An exposed β-strand edge flanked by helices poses a mixed chemical problem: a binder has to satisfy backbone hydrogen bonds, cover hydrophobic side chains and accommodate the charges scattered among them. Such a site, on a bacterial antitoxin, was the target of a 94-residue minibinder. Every structure here was a model, and computation rather than measurement decided whether a replacement helped, hurt or left binding unchanged.

Target sequence: MTTKFIGMKEFRANIATYTKRAKELNVRFVIIKKNVPVLEVYPIDEKEFVLEKLKKDVAKAREQAMEGKVYTQKEILAEFGLS

Starting binder sequence: DDDDDYFPFRMRSLDPDIPFELVFAISKDGKSAYIVLVTEDDDGENFFAAYFDLDGATLDLRFEEKDGKLYLIFTTTNKDDDDETEVTFPLTQQ

This is the structural model for those sequences.
Amino acid sequence: MTTKFIGMKEFRANIATYTKRAKELNVRFVIIKKNVPVLEVYPIDEKEFVLEKLKKDVAKAREQAMEGKVYTQKEILAEFGLS
Amino acid sequence: DDDDDYFPFRMRSLDPDIPFELVFAISKDGKSAYIVLVTEDDDGENFFAAYFDLDGATLDLRFEEKDGKLYLIFTTTNKDDDDETEVTFPLTQQ
Repeated sequence: MTTKFIGMKEFRANIATYTKRAKELNVRFVIIKKNVPVLEVYPIDEKEFVLEKLKKDVAKAREQAMEGKVYTQKEILAEFGLS
Repeated sequence: DDDDDYFPFRMRSLDPDIPFELVFAISKDGKSAYIVLVTEDDDGENFFAAYFDLDGATLDLRFEEKDGKLYLIFTTTNKDDDDETEVTFPLTQQ
């Protein structure tokens, strides 16, 4: 994975573009503010992240017109495989 | 239903004064996003999830400090009518 640097102003204004580019080019972006790195953004391997399960559960809840549903951390960590 | 594929990304702070980590998932067509933040307090970990409609809109982020507490703020601005949607994530415990 290649590391590339971009400024905070440019990243803020074009988040979707840079994340799409990061996925397409397998790039880790490091975001710089006043010559200091402040953020990193990079694609996650699907085996490390089970977002598809969370998407399905959230979409189902939205169909039921549930407002402001908050998931506990245990639920999200289990769904994301972050243990 | 097949159109809701999302690509996951991690966004991690590199600023030692603002430690946080979140997962950012963007739809395949780039027109929607989910953001999940995990924070921790004395009672355990808390999750905050938000959905953003990015079709015809821009997404911006910024940090704000109020009363010694840090916040990450996402704003979408609709290009057609300048309507804004703002979601605020607390980054500090207590």

The starting design, the first incumbent, paired its first strand and the following loop with the target backbone from V38 to I44. Each variant was made from the incumbent of the moment and compared with it.

The first variant was M11N+L59V. Binder M11, on the pairing strand, lay against target F11, L39 and V41, while L59 touched target I15. Predicted affinity was far lower, and no reliable complex emerged. A polar amide probably suited that hydrophobic patch poorly, though L59V could have contributed.

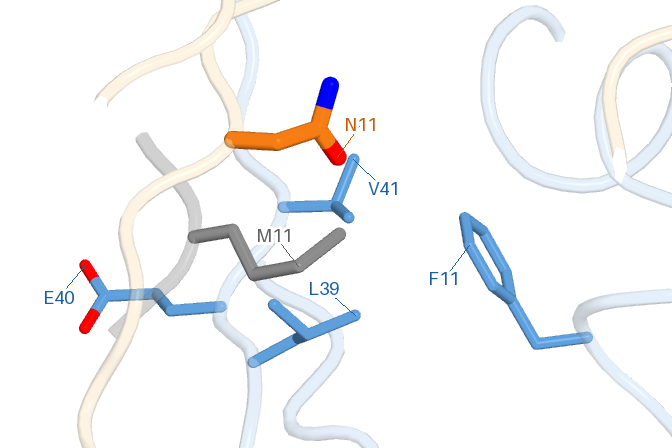
M11N beside target F11, L39, E40 and V41, with the old side chain gray, the new one orange and target residues blue. The close-ups each come from a single predicted structure, whose polar contacts are dashed; the text goes by what most predictions agree on, which may be fewer bonds.

R12M+L59M again altered the neighbor of target I15, along with binder R12, which held target E40 by both a backbone hydrogen bond and a salt bridge. It ranked far worse, with no trustworthy binding geometry. Methionine could not supply the salt bridge, a plausible but unisolated cause.

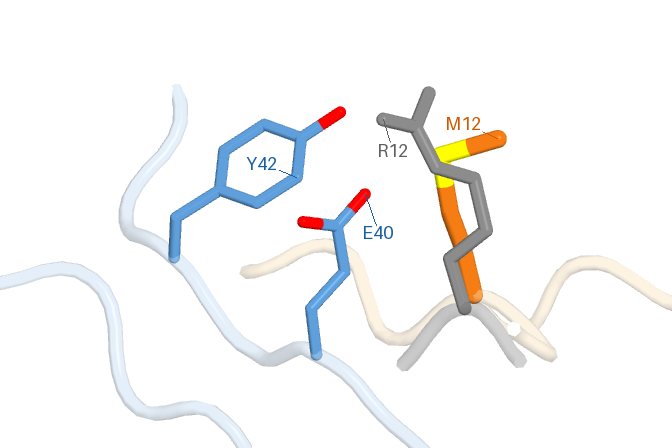
R12M near target E40 and Y42.

In Y6E+M11K, the binder exchanged a tyrosine resting on target K55 and the methionine covering target F11, L39 and V41. The pair was expected to reduce affinity sharply, and its placement was uncertain. Like asparagine, lysine presumably brought unwelcome polarity to the patch, although Y6E may have shared the blame.

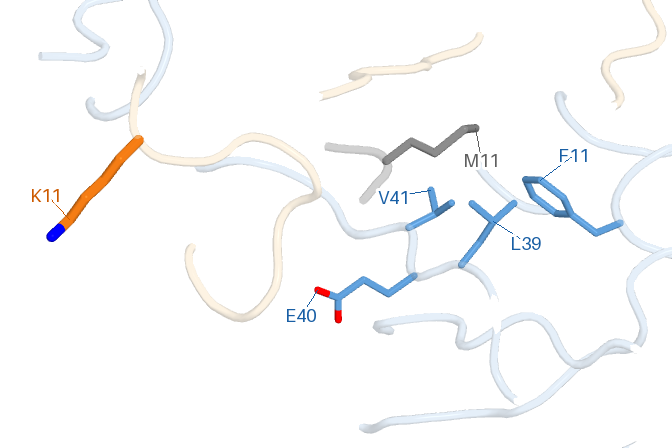
M11K, laid onto the earlier design's pose, with target F11, L39, E40 and V41.

F9V+I26L replaced binder F9, which touched target T19, K23, Y42 and P43, and I26, which only grazed target A16 and T19. This variant ranked better and became the incumbent. V9 fitted against target T19, V41 and Y42, L26 settled onto A16 and T19, and binder F7 reached target K20 and E24. The smaller valine may have let the helix sit closer, but leucine's improved fit could equally have mattered.

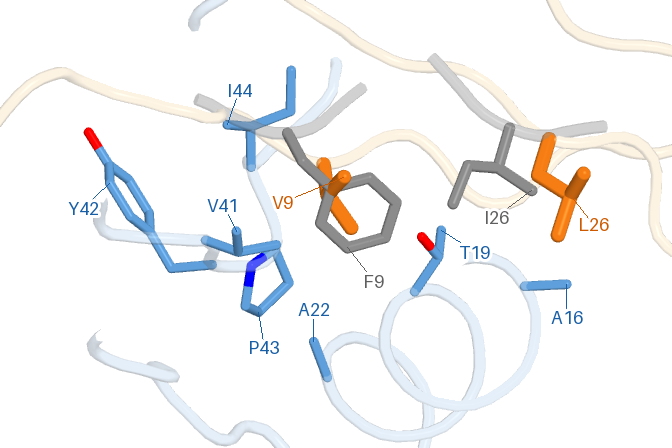
F9V+I26L among target A16, T19, A22, V41, Y42, P43 and I44.

Binder F7, now lying across target K20, K23 and E24, was changed in F7H+I35E, together with a third-strand residue lacking steady target contact. Predicted affinity was lower. H7 kept both lysines but lost E24, E35 made no lasting contact, and binder R10 left target I44. Histidine may have covered the lysines' hydrocarbon stems less well, or glutamate may have unsettled the binder's sheet.

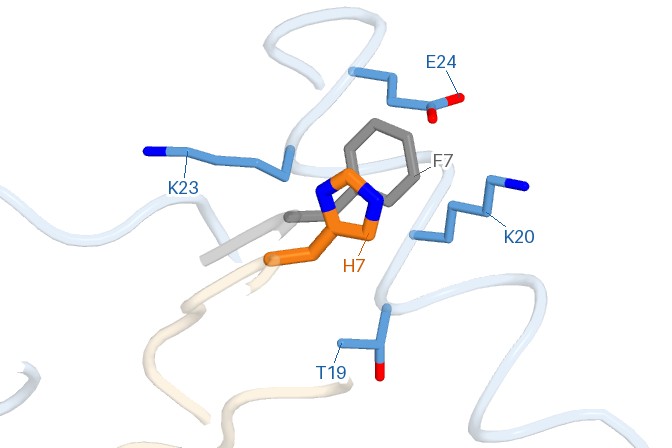
F7H facing target T19, K20, K23 and E24.

F7M changed the same ring on target K20, K23 and E24 by itself. The ranking held about level, and F7 stayed. Methionine also kept the lysines and lost E24, suggesting that a nonpolar side chain sufficed and that the E24 contact was dispensable.

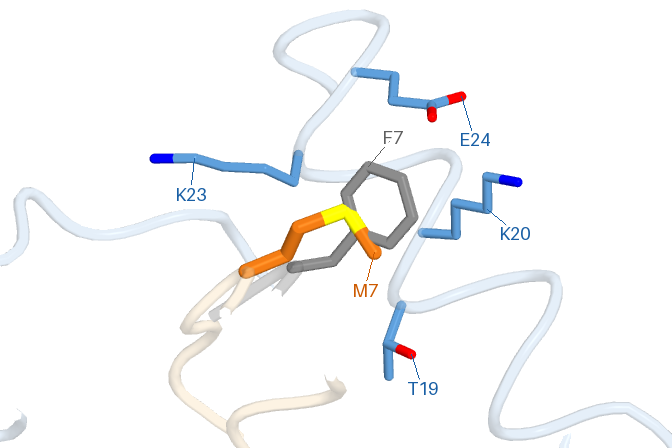
F7M facing target T19, K20, K23 and E24.

R10L+L14V+F47H involved binder R10, backbone-paired with target Y42 and touching I44; L14, spanning target P37 to E40 and backbone-bonded to V38; and F47, bonded to target Q73. Predicted affinity fell steeply. In a shifted pose, L10 retained the arginine's contacts, V14 lost the V38 hydrogen bond, and H47 bonded to target K53 and D57 instead. Fraying at the end of the strand pairing was one possible cause among several.

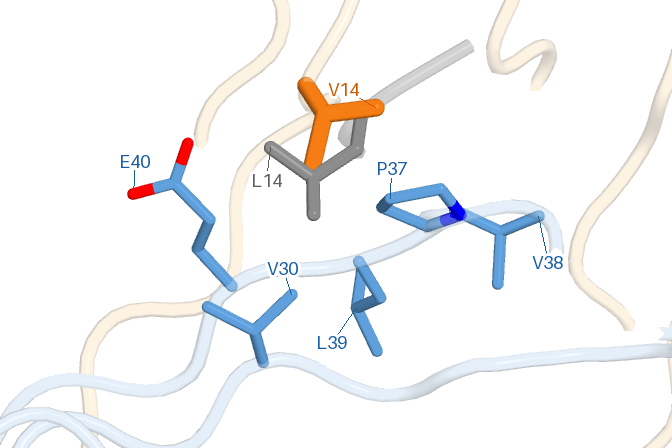
L14V beside target V30, P37, V38, L39 and E40.

R12T singled out the binder's salt bridge to target E40. It was expected to reduce affinity. Threonine preserved the backbone hydrogen bond but lost the side-chain contact and charge pairing, and the pose moved. Together with the R12M variant, this pointed to a need for positive charge here.

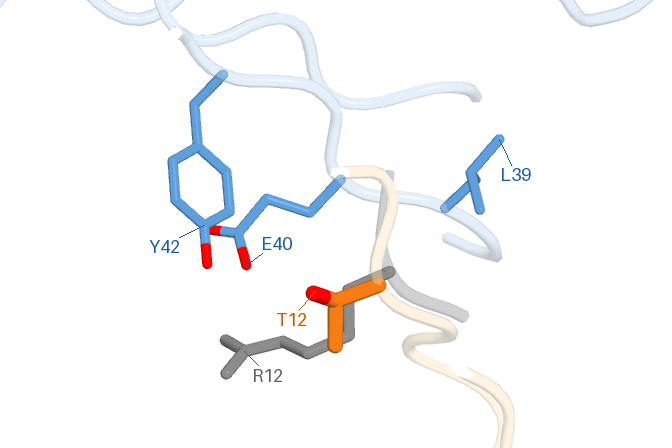
R12T near target L39, E40 and Y42.

Y34W+F48L+L59K altered binder residues that touched, respectively, target V58, target V70 and T72, and, faintly, target R12 and I15. The combination ranked much worse. As the binder repositioned, W34 added target L54, L48 moved to Q73, I76 and L77, and K59 found no steady partner. Binder D60 lost its salt bridge with target R12, perhaps because the new lysine interfered.

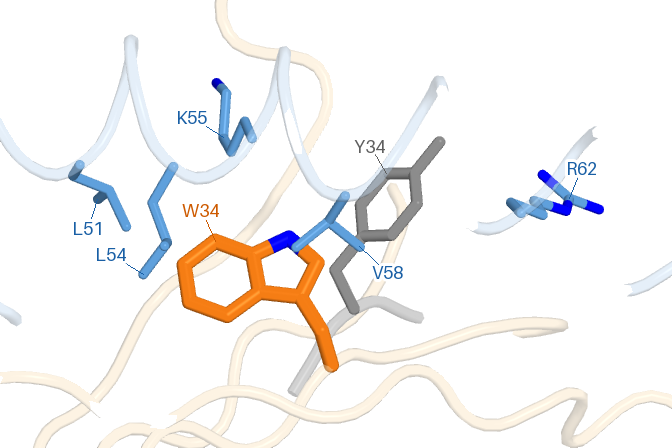
Y34W among target L51, L54, K55, V58 and R62.

S13M+Y34L combined a binder position that skimmed target V38 and L39 with the tyrosine on target V58. Predicted affinity dropped. M13 remained peripheral and L34 added target F49, but binder M11 lost target F11 and binder F20 lost target L39. Loosening of the central hydrophobic patch likely outweighed the gain.

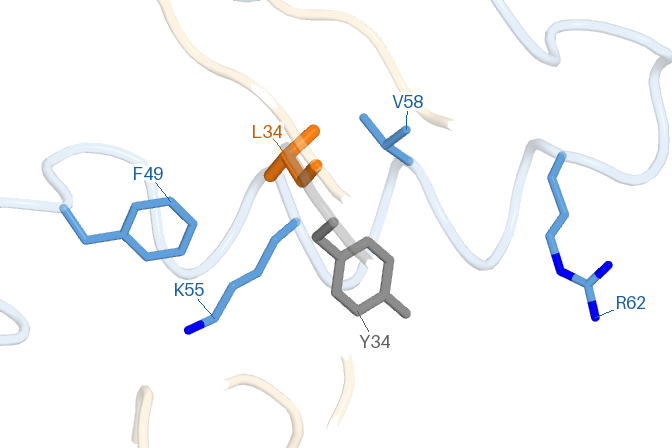
Y34L among target F49, K55, V58 and R62.

F48Y added a hydroxyl to the binder ring lying on target V70 and T72. Predicted affinity was essentially unchanged, and the replacement was not kept. Tyrosine touched the same residues, so the hydroxyl appeared merely tolerated.

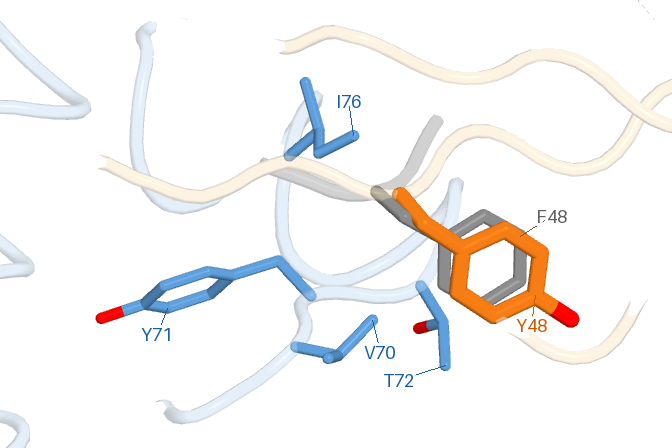
F48Y beside target V70, Y71, T72 and I76.

In A49F+T85R+F89Y, binder A49 had been backbone-bonded to target Y71, T85 had no stable contact, and F89 touched target V70. The set was expected to reduce affinity greatly. F49 on the binder lost the hydrogen bond, neither R85 nor Y89 engaged the target, and the shifted pose pulled binder F24 and L26 off target I15 and T19, respectively. Crowding by the new phenylalanine was a possible explanation.

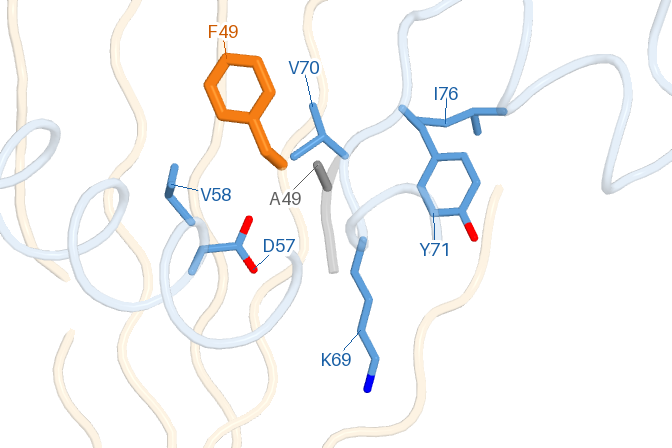
A49F among target D57, V58, K69, V70, Y71 and I76.

R10M removed the charge from the binder residue lying along target Y42 and I44. It ranked far worse. Methionine kept those contacts and the backbone bond, while binder F7 lost target E24 and L26 lost target T19. The equally ranked F7M had shown the same losses, so the contacts did not explain this result.

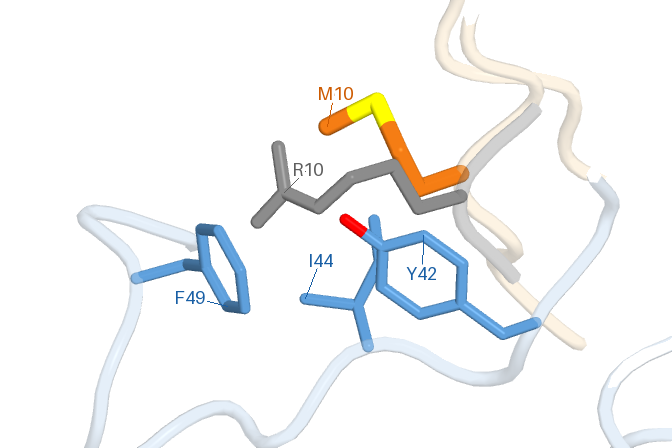
R10M beside target Y42, I44 and F49.

R10W+V87H put an aromatic ring at that position by target Y42 and I44, and also changed a binder valine that brushed target G68 and V70. Predicted affinity was again much lower. W10 retained the local contacts in a shifted pose, and H87 had none that persisted. With leucine, methionine and tryptophan all appearing in poorly ranked variants, arginine's charge or polar tip seemed to matter.

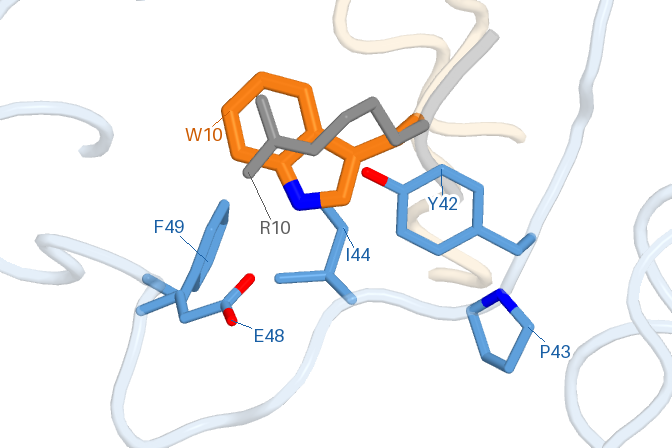
R10W among target Y42, P43, I44, E48 and F49.

P8K+E21D+E45I replaced a binder proline then only loosely touching target P43 and I44, and two glutamates without steady target contacts. Predicted affinity was higher, making this the incumbent. In a new pose, K8 formed a backbone hydrogen bond with target I44 and a salt bridge with E46. D21 paired with target K53 and touched F49, while I45 lay against K53 and D57. Lysine offered the backbone NH that proline lacks, and the new charges complemented the helix, but no replacement could be credited alone.

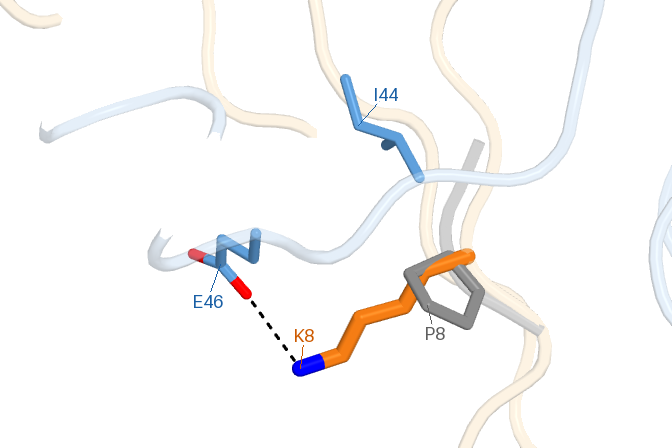
P8K with target I44 and E46, the old binder laid onto the new pose.

L61F enlarged a fifth-strand binder residue that touched target I15 and hydrogen-bonded through its backbone to target R12. It was expected to enhance affinity and was carried forward. The ring kept the bond and contacted target M8, F11, R12 and I15, apparently filling a hydrophobic surface that leucine had only partly covered.

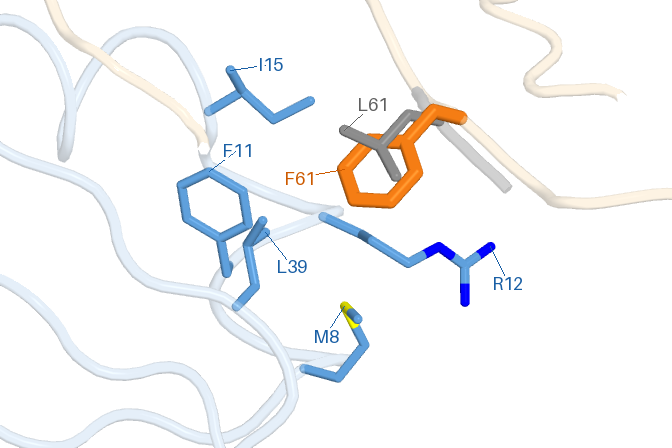
L61F among target M8, F11, R12, I15 and L39.

V9F+F47V restored the original ring where binder V9 met target T19, V41 and Y42, and shrank F47, by now against target K53 and F80. The variant ranked far worse. F9 resumed its starting contacts, binder F7 lost target K20 and E24, and V47 had no steady contact. This mirrored the F9V variant and supported a small residue at 9, though losing the ring at 47 may also have been costly.

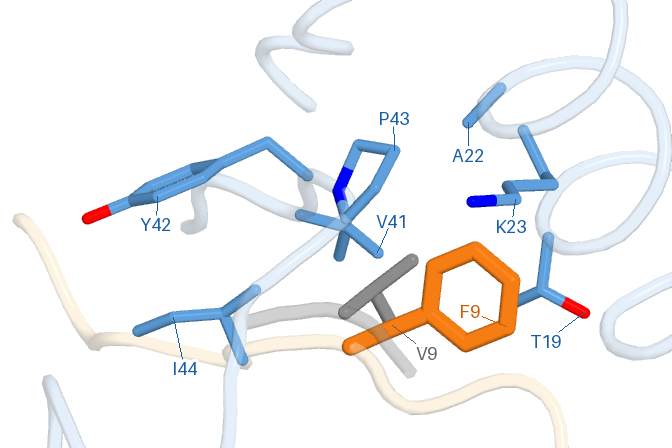
V9F among target T19, A22, K23, V41, Y42, P43 and I44.

F24I changed the binder ring resting on target I15 and T19. It ranked about the same and was not adopted. Isoleucine scarcely reached either residue, but binder L59 gained target I15 and F61 gained target L39, so neighbors may have compensated.

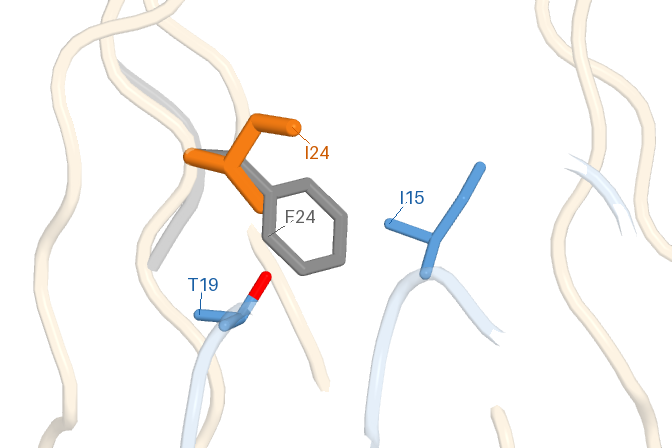
F24I beside target I15 and T19.

The best design overall was therefore P8K+F9V+E21D+I26L+E45I+L61F. It ranked far better than the start, with a confidently predicted interface.

Final binder sequence: DDDDDYFKVRMRSLDPDIPFDLVFALSKDGKSAYIVLVTEDDDGINFFAAYFDLDGATLDFRFEEKDGKLYLIFTTTNKDDDDETEVTFPLTQQ

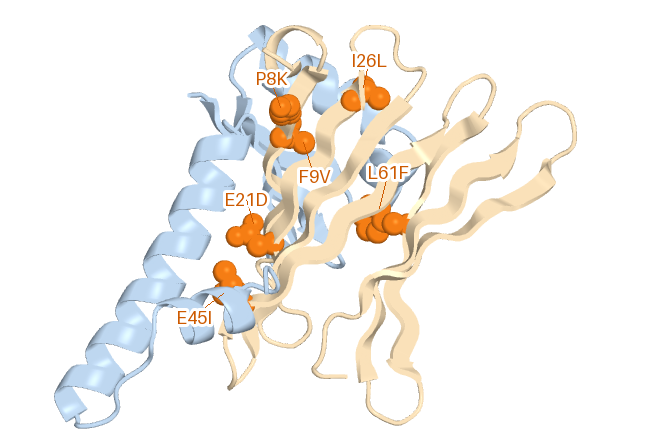
The final complex, with the target pale blue, the binder pale orange and side chains that differ from the start as orange spheres.

The predictions favored an unbroken backbone pairing with target V38, E40, Y42 and I44, supplied by binder positions 14, 12, 10 and 8. Along that strand they favored arginine at 10 and 12, methionine at 11 over target F11 and V41, and leucine at 14. An aromatic ring at 61 suited target M8, F11 and I15. On evidence from combined replacements, they also favored valine at 9 with leucine at 26 near target T19, and lysine at 8, aspartate at 21 and isoleucine at 45 along the helix bearing target E46 and K53. Binder positions 7, 24 and 48 tolerated conservative changes. The things to avoid, by these predictions, were removing either arginine and, less certainly, placing a polar residue at 11, adding bulk at 9 or shortening 14.